The target is a ribbon-helix-helix CopG domain-containing protein from the Patescibacteria group.

Target sequence: MTTLSVPVPPKLEELVNSLVKRGYGANKADVVRKALELLAEEEAIKTVREAQQEVRDGKVLKGDIRRLIKNML

Starting minibinder sequence: QSRPERLAKLLFNIGIKPYMSKDATEYYIALFGFKKLMEYIELLMMLSGEVPEDDEEAAKEKFLSIMDKLIDEEEEKAKAKAAAQ

Here is the predicted structure of the unmutated complex.
Amino acid sequence: MTTLSVPVPPKLEELVNSLVKRGYGANKADVVRKALELLAEEEAIKTVREAQQEVRDGKVLKGDIRRLIKNML
Amino acid sequence: QSRPERLAKLLFNIGIKPYMSKDATEYYIALFGFKKLMEYIELLMMLSGEVPEDDEEAAKEKFLSIMDKLIDEEEEKAKAKAAAQ
Repeated sequence: MTTLSVPVPPKLEELVNSLVKRGYGANKADVVRKALELLAEEEAIKTVREAQQEVRDGKVLKGDIRRLIKNML
Repeated sequence: QSRPERLAKLLFNIGIKPYMSKDATEYYIALFGFKKLMEYIELLMMLSGEVPEDDEEAAKEKFLSIMDKLIDEEEEKAKAKAAAQ
């Protein structure tokens, strides 16, 4: 576990406090953790669209599917 | 099913499944978008507790297991469809 020390504008602190009060998280730290998880999910969804465009553009690897997946890891 | 599993299935359905050969031996995979999505899925597995935190190898193994299962399922569907003709 690590701690981030992040100065925030007063309006953003008000938002975080209101989210705790509304039950989106158990405390300020929990609200922040959930926000970061949502951001990661949003980036993953954007990446789906990028992959679709790469296929349309012919930017693909060809071959044995299982081998290709393993080589990318 | 978990969020990381749903995203993995989405990646398979859009980037692998439509382009599998009939015998599933060759396929085209998006070059950089697929790898980037795999990295996000692995991160989400560690954050969700589906694999131990900071255990990237376990996350990779779980991802591979999900992909192997999805590919096997498509191969079995193709065999069943051919047999039903």

All structures and binding outcomes here are computed predictions, and none has been measured.

## Candidate 1: position 27

The first mutation is tyrosine 27 to glycine, in the binder's strand. The starting design cannot be placed reliably on the target, so the tyrosine's contacts are unknown. With glycine in place, the binder is predicted to bind better and becomes the working design. Gly27 forms a backbone hydrogen bond with target Gly63, and removing the side chain probably lets the two strands pair closely.

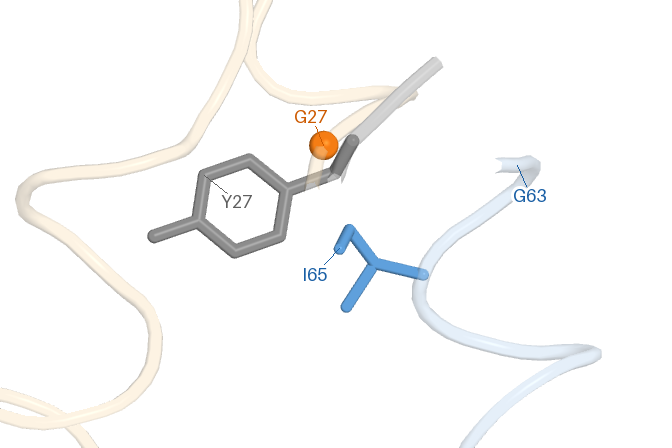
Tyrosine 27 to glycine, with the old side chain in gray, the new residue in orange and target Gly63 and Ile65 in blue. Throughout, dashed lines are the polar contacts of just the one model drawn; only those that persist from model to model count as bonds in the text.

## Candidate 2: positions 47 and 68

Leucine 47 to alanine shortens a second-helix residue resting on target Glu37, while aspartate 68 to phenylalanine replaces a third-helix residue salt-bridged to target Arg66. The resulting binder is modelled as about as tight as the working design, which is retained. Ala47 only grazes Glu37 and Phe68 lies against Arg66. This packing, and a new salt bridge from binder Arg6 to target Glu41, may offset the losses.

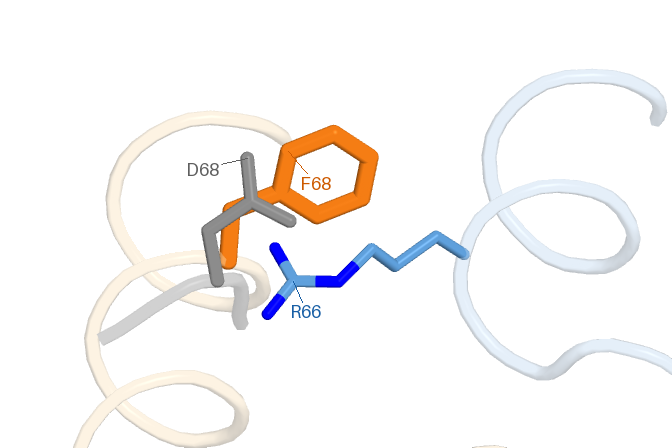
Aspartate 68 to phenylalanine beside target Arg66.

## Candidate 3: positions 26, 31 and 32

This candidate combines glutamate 26 to asparagine in the strand with leucine 31 to asparagine and phenylalanine 32 to isoleucine in the following loop. Glu26 touches target Gly63, Leu31 touches target Lys59 and Leu61, and both loop backbones hydrogen-bond to target Glu54. The variant is expected to bind about as well and is not kept. Asn26 gains a hydrogen bond to the backbone of target Asp64. Asn31 loses its Glu54 bond, but Ile32 preserves its own, which may help explain the tolerance.

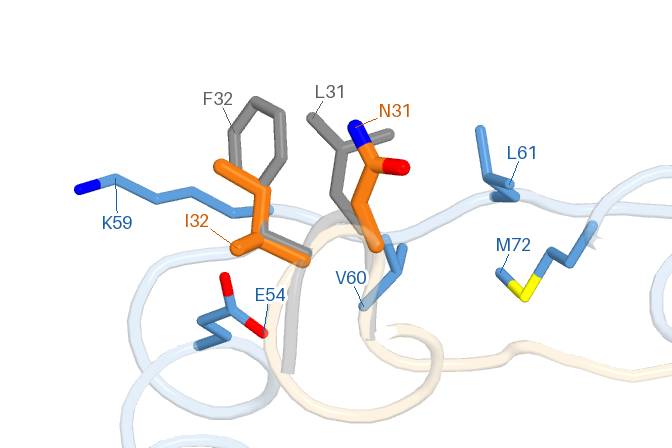
Leucine 31 to asparagine and phenylalanine 32 to isoleucine near target Glu54, Lys59 and Leu61.

## Candidate 4: position 72

Aspartate 72 to glutamate lengthens a third-helix side chain that is salt-bridged to target Arg66. Predicted binding is essentially no different, so the working design stands. Glu72 scarcely reaches Arg66, suggesting that this bridge is dispensable while binder Asp68 pairs with the same arginine.

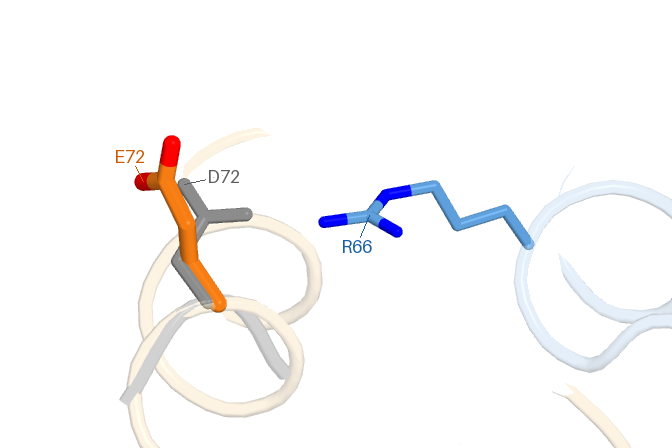
Aspartate 72 to glutamate beside target Arg66.

## Candidate 5: positions 30, 32 and 44

The mutations are alanine 30 to leucine in the strand, phenylalanine 32 to proline in the loop and leucine 44 to phenylalanine in the second helix. Ala30 sits against target Ala51 and Glu54, the Phe32 backbone bonds to Glu54, and Leu44 meets target Glu37, Ala40 and Glu41. With all three in place, computed binding is worse, and they are dropped.

Leu30 shifts to target Val55 and Val60, Phe44 leaves Glu37, and binder positions 31 and 32 both lose their hydrogen bonds to Glu54. Proline has no amide hydrogen to donate and leucine may crowd the strand, but neither effect is isolated.

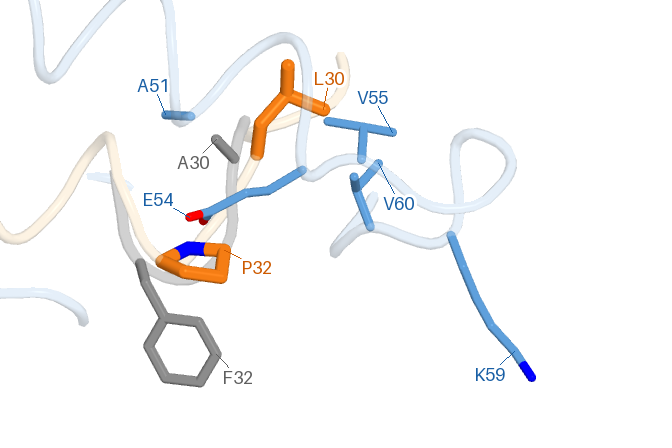
Alanine 30 to leucine and phenylalanine 32 to proline near target Ala51, Glu54, Val55 and Val60.

## Candidate 6: position 40

Tyrosine 40 to arginine changes a second-helix residue lying on target Glu43 and Ala44. The resulting binder is predicted to be about as tight as the working design and is set aside. Arg40 keeps the Ala44 contact and forms a salt bridge with Glu43, plausibly an even trade for aromatic packing.

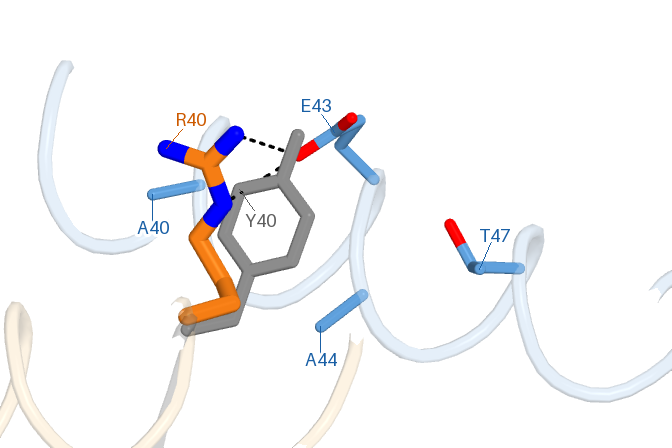
Tyrosine 40 to arginine near target Glu43 and Ala44.

## Candidate 7: positions 37, 47 and 64

Leucine 37 to threonine and leucine 47 to glutamate, in the second helix, accompany leucine 64 to tyrosine in the third. Leu37 covers target Ala44, Thr47 and Val48, Leu47 meets target Glu37, and Leu64 meets target Lys70 and Leu73. The variant is predicted to bind far worse and is discarded. No reliable complex emerges, so contacts cannot explain the result. Repulsion between binder Glu47 and target Glu37 is one possibility, and the bulk of Tyr64 another.

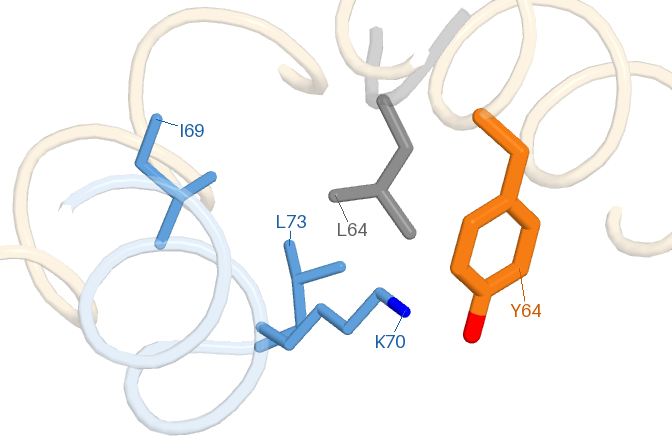
Leucine 64 to tyrosine, overlaid on the working design's pose, near target Ile69, Lys70 and Leu73.

## Candidate 8: positions 3 and 37

Arginine 3 to methionine replaces a first-helix residue salt-bridged to target Glu37 and Glu41. Leucine 37 to methionine changes the side chain over target Ala44, Thr47 and Val48. Modelled binding is much the same, and the working design remains. Met37 keeps the leucine's partners, while Met3 retains only packing against Glu41. Binder Arg6 now bridges to that glutamate, perhaps compensating for the lost charge.

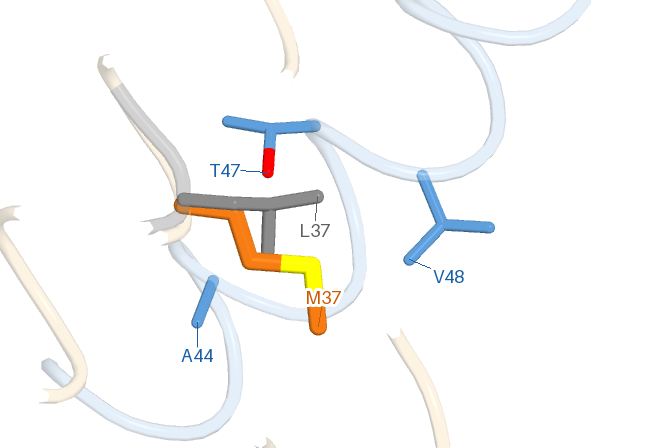
Leucine 37 to methionine near target Ala44, Thr47 and Val48.

## Candidate 9: position 32

Phenylalanine 32 to tyrosine adds a hydroxyl to the loop residue whose backbone bonds to target Glu54. With tyrosine in place, expected binding is about the same, and the mutation is not carried forward. Tyr32 keeps the bond and also leans on Glu54, suggesting that the backbone matters more here than the side chain.

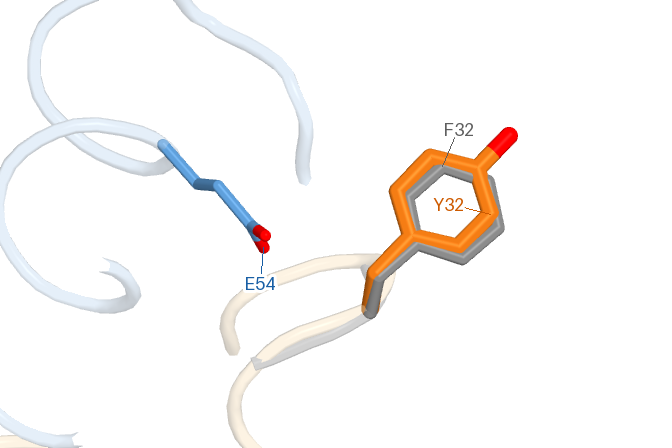
Phenylalanine 32 to tyrosine beside target Glu54.

## Candidate 10: positions 7, 27 and 64

This candidate carries leucine 7 to arginine, glycine 27 to glutamate and leucine 64 to lysine. Leu7, in the first helix, contacts target Glu41 and Ala44, Gly27 pairs with target Gly63, and Leu64 meets target Lys70 and Leu73. The resulting binder is predicted to be far looser than the working design and is dropped. It cannot be positioned with confidence, so the cause is uncertain. A charged side chain at position 27 may obstruct strand pairing, though the other mutations could contribute.

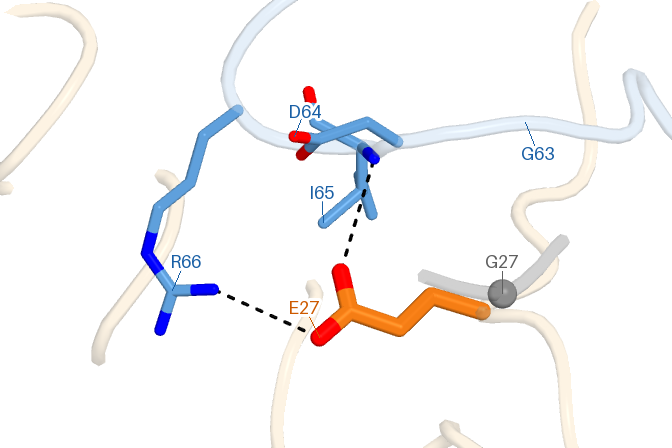
Glycine 27 to glutamate near target Gly63, Asp64, Ile65 and Arg66.

## Candidate 11: position 71

Isoleucine 71 to valine trims a third-helix residue touching target Ile65 and Arg66. The variant is computed to bind about as well and is not adopted. Val71 reaches only Arg66, but binder Met20 now contacts Ile65, possibly making up the difference.

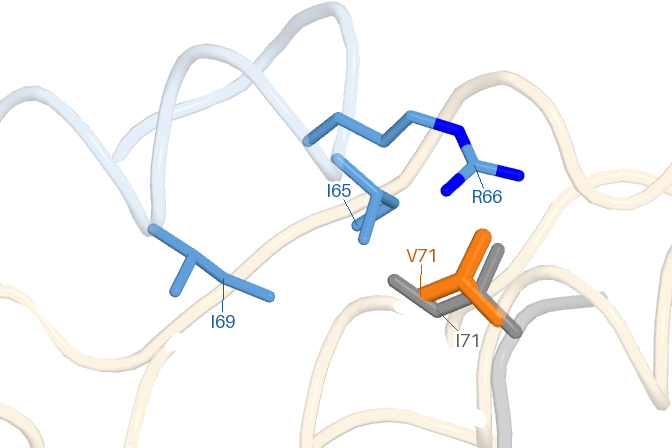
Isoleucine 71 to valine near target Ile65, Arg66 and Ile69.

## Candidate 12: position 26

Glutamate 26 to asparagine now appears alone, at the strand position resting against target Gly63. Predicted binding is essentially unchanged, so glutamate stays. Asn26 keeps that contact and hydrogen-bonds to the backbone of target Asp64, a bond that may merely replace one with water.

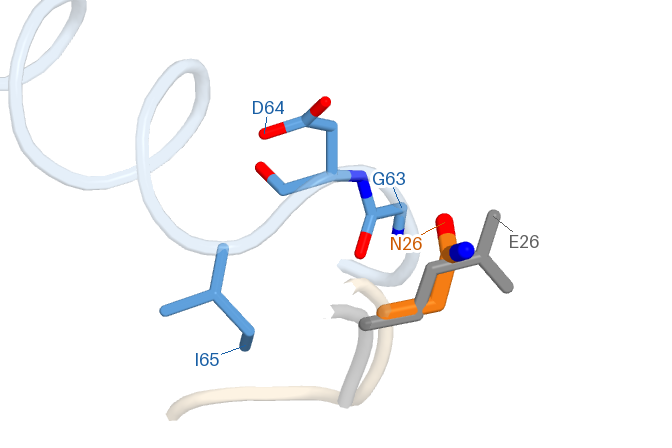
Glutamate 26 to asparagine near target Gly63, Asp64 and Ile65.

## Candidate 13: positions 14 and 27

Isoleucine 14 to glutamate changes a first-helix residue touching target Val48, and glycine 27 to tyrosine restores the starting residue opposite target Gly63. With both in place, the binder is predicted to bind worse and is not kept. Glu14 bonds through its backbone to target Gln52. Tyr27 still pairs with Gly63 but presses on target Ile65, which loses its backbone bond to binder Thr25. Together with candidate 1, this points to the tyrosine disturbing the paired strands.

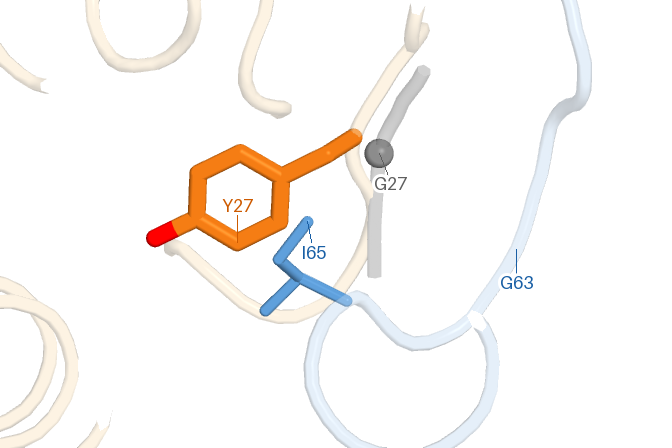
Glycine 27 to tyrosine near target Gly63 and Ile65.

## Candidate 14: positions 26 and 27

Glutamate 26 to asparagine and glycine 27 to serine alter neighboring strand residues that both contact target Gly63. The resulting binder is modelled as looser, and the working design stands. Asn26 only brushes target Lys62 and Gly63. Ser27 keeps the Gly63 bond but contacts target Ile65, whose backbone partner shifts from binder Thr25 to Ala24. Since Asn26 alone is neutral, serine is the likely cause, suggesting that even a small side chain fits poorly here.

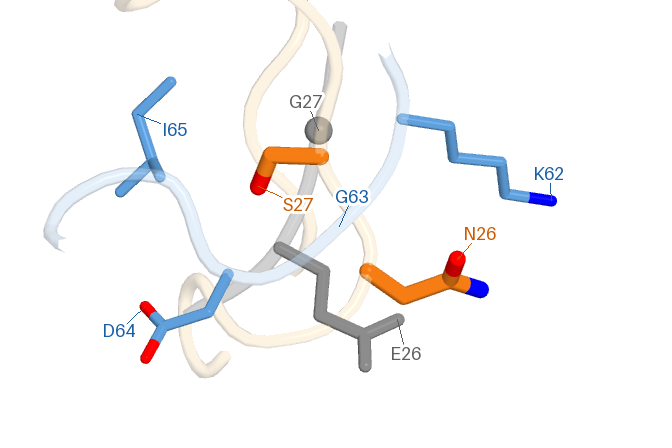
Glycine 27 to serine and glutamate 26 to asparagine along target Lys62 to Ile65.

## Candidate 15: positions 28 and 37

Tyrosine 28 to glutamate replaces a strand residue lying across target Val60 and Lys62. Leucine 37 to threonine shortens the side chain over target Ala44, Thr47 and Val48. The variant is predicted to be a far stronger binder and becomes the working design.

Glu28 keeps both contacts and adds a salt bridge to Lys62. Thr37 still touches Val48 and hydrogen-bonds to the Thr47 side chain and the backbones of Thr47 and Val48. Binder Leu10 and Leu11 also settle against Val48. Both mutations add polar pairing while retaining some packing, which probably underlies the gain, although their shares cannot be separated. Threonine 37 alone therefore seems unlikely to explain candidate 7.

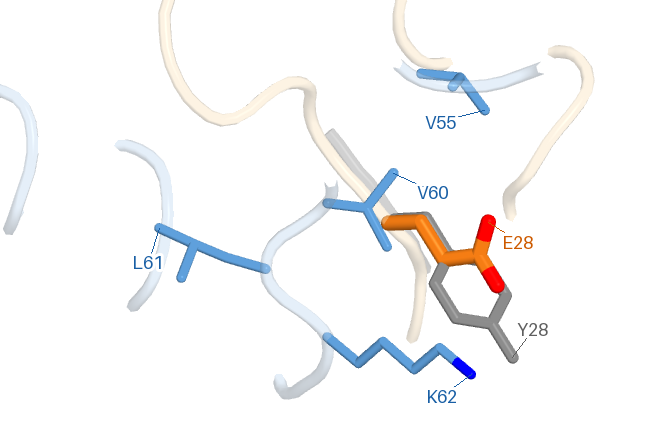
Tyrosine 28 to glutamate near target Val60 and Lys62.

## Candidate 16: position 34

Phenylalanine 34 to tyrosine changes a second-helix residue packed against target Ile69 and Met72. With tyrosine in place, expected binding is worse, so phenylalanine stays. Tyr34 keeps Met72 but exchanges Ile69 for target Ala51. The hydroxyl probably suits this nonpolar patch poorly and displaces the ring.

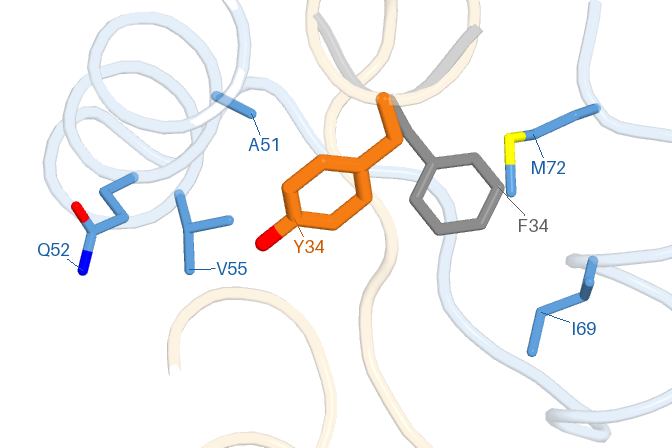
Phenylalanine 34 to tyrosine near target Ala51, Ile69 and Met72.

## Candidate 17: positions 14, 42 and 64

Isoleucine 14 to glutamate, glutamate 42 to methionine and leucine 64 to lysine place one mutation in each helix. Ile14 contacts target Val48 and Gln52, Glu42 grazes target Leu73, and Leu64 rests on that same leucine. The resulting binder is predicted to be tighter and becomes the working design.

Glu14 forms a salt bridge with target Arg49 and a hydrogen bond with Gln52, while Met42 and Lys64 keep their predecessors' contacts. The new polar pairs are a plausible explanation, but no variant isolates Glu14, and it makes no such salt bridge in candidate 13.

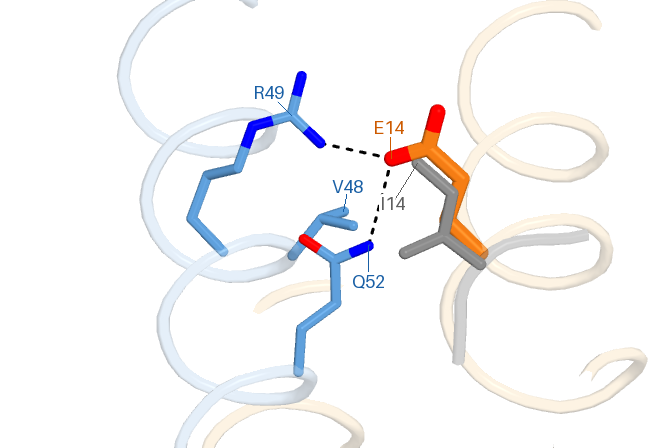
Isoleucine 14 to glutamate near target Val48, Arg49 and Gln52.

## The resulting design

Candidate 17 is the best design overall, with a confidently modelled interface and far better predicted binding than the start. It carries Gly27 from candidate 1, Glu28 and Thr37 from candidate 15, and its own Glu14, Met42 and Lys64.

Final sequence: QSRPERLAKLLFNEGIKPYMSKDATEGEIALFGFKKTMEYIMLLMMLSGEVPEDDEEAAKEKFKSIMDKLIDEEEEKAKAKAAAQ

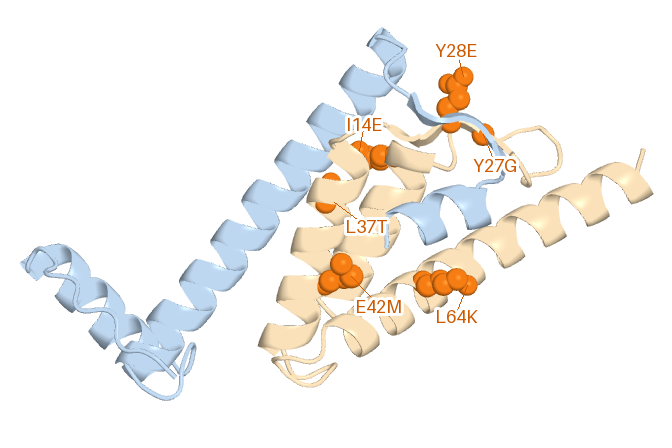
The final complex, with the target in pale blue, the binder in pale orange and side chains that differ from the start as orange spheres.

The predictions favor a binder whose strand and flanking loops pair with the target backbone at Lys59, Leu61, Gly63 and Ile65. Glycine at binder position 27 is the clearest preference, and the backbone at positions 31 to 33 is best left free to bond with target Glu54. Nonpolar binder residues, including Ile29, Phe34, Met38 and Met67, cover the hydrophobic face running from target Ile65 to Leu73.

Elsewhere, the favored designs match polar partners, with Glu28 facing target Lys62, Thr37 facing target Thr47 and Glu14 facing target Arg49, though each is tested only in combination. Binder arginines face target Glu37 and Glu41, and third-helix acids face target Arg66, but individual bridges there appear replaceable. The predictions argue against a side chain at binder position 27 and tyrosine at 34. Less certainly, because the evidence comes from combined mutations, they also disfavor added bulk at 30, proline at 32 and an acid at 47.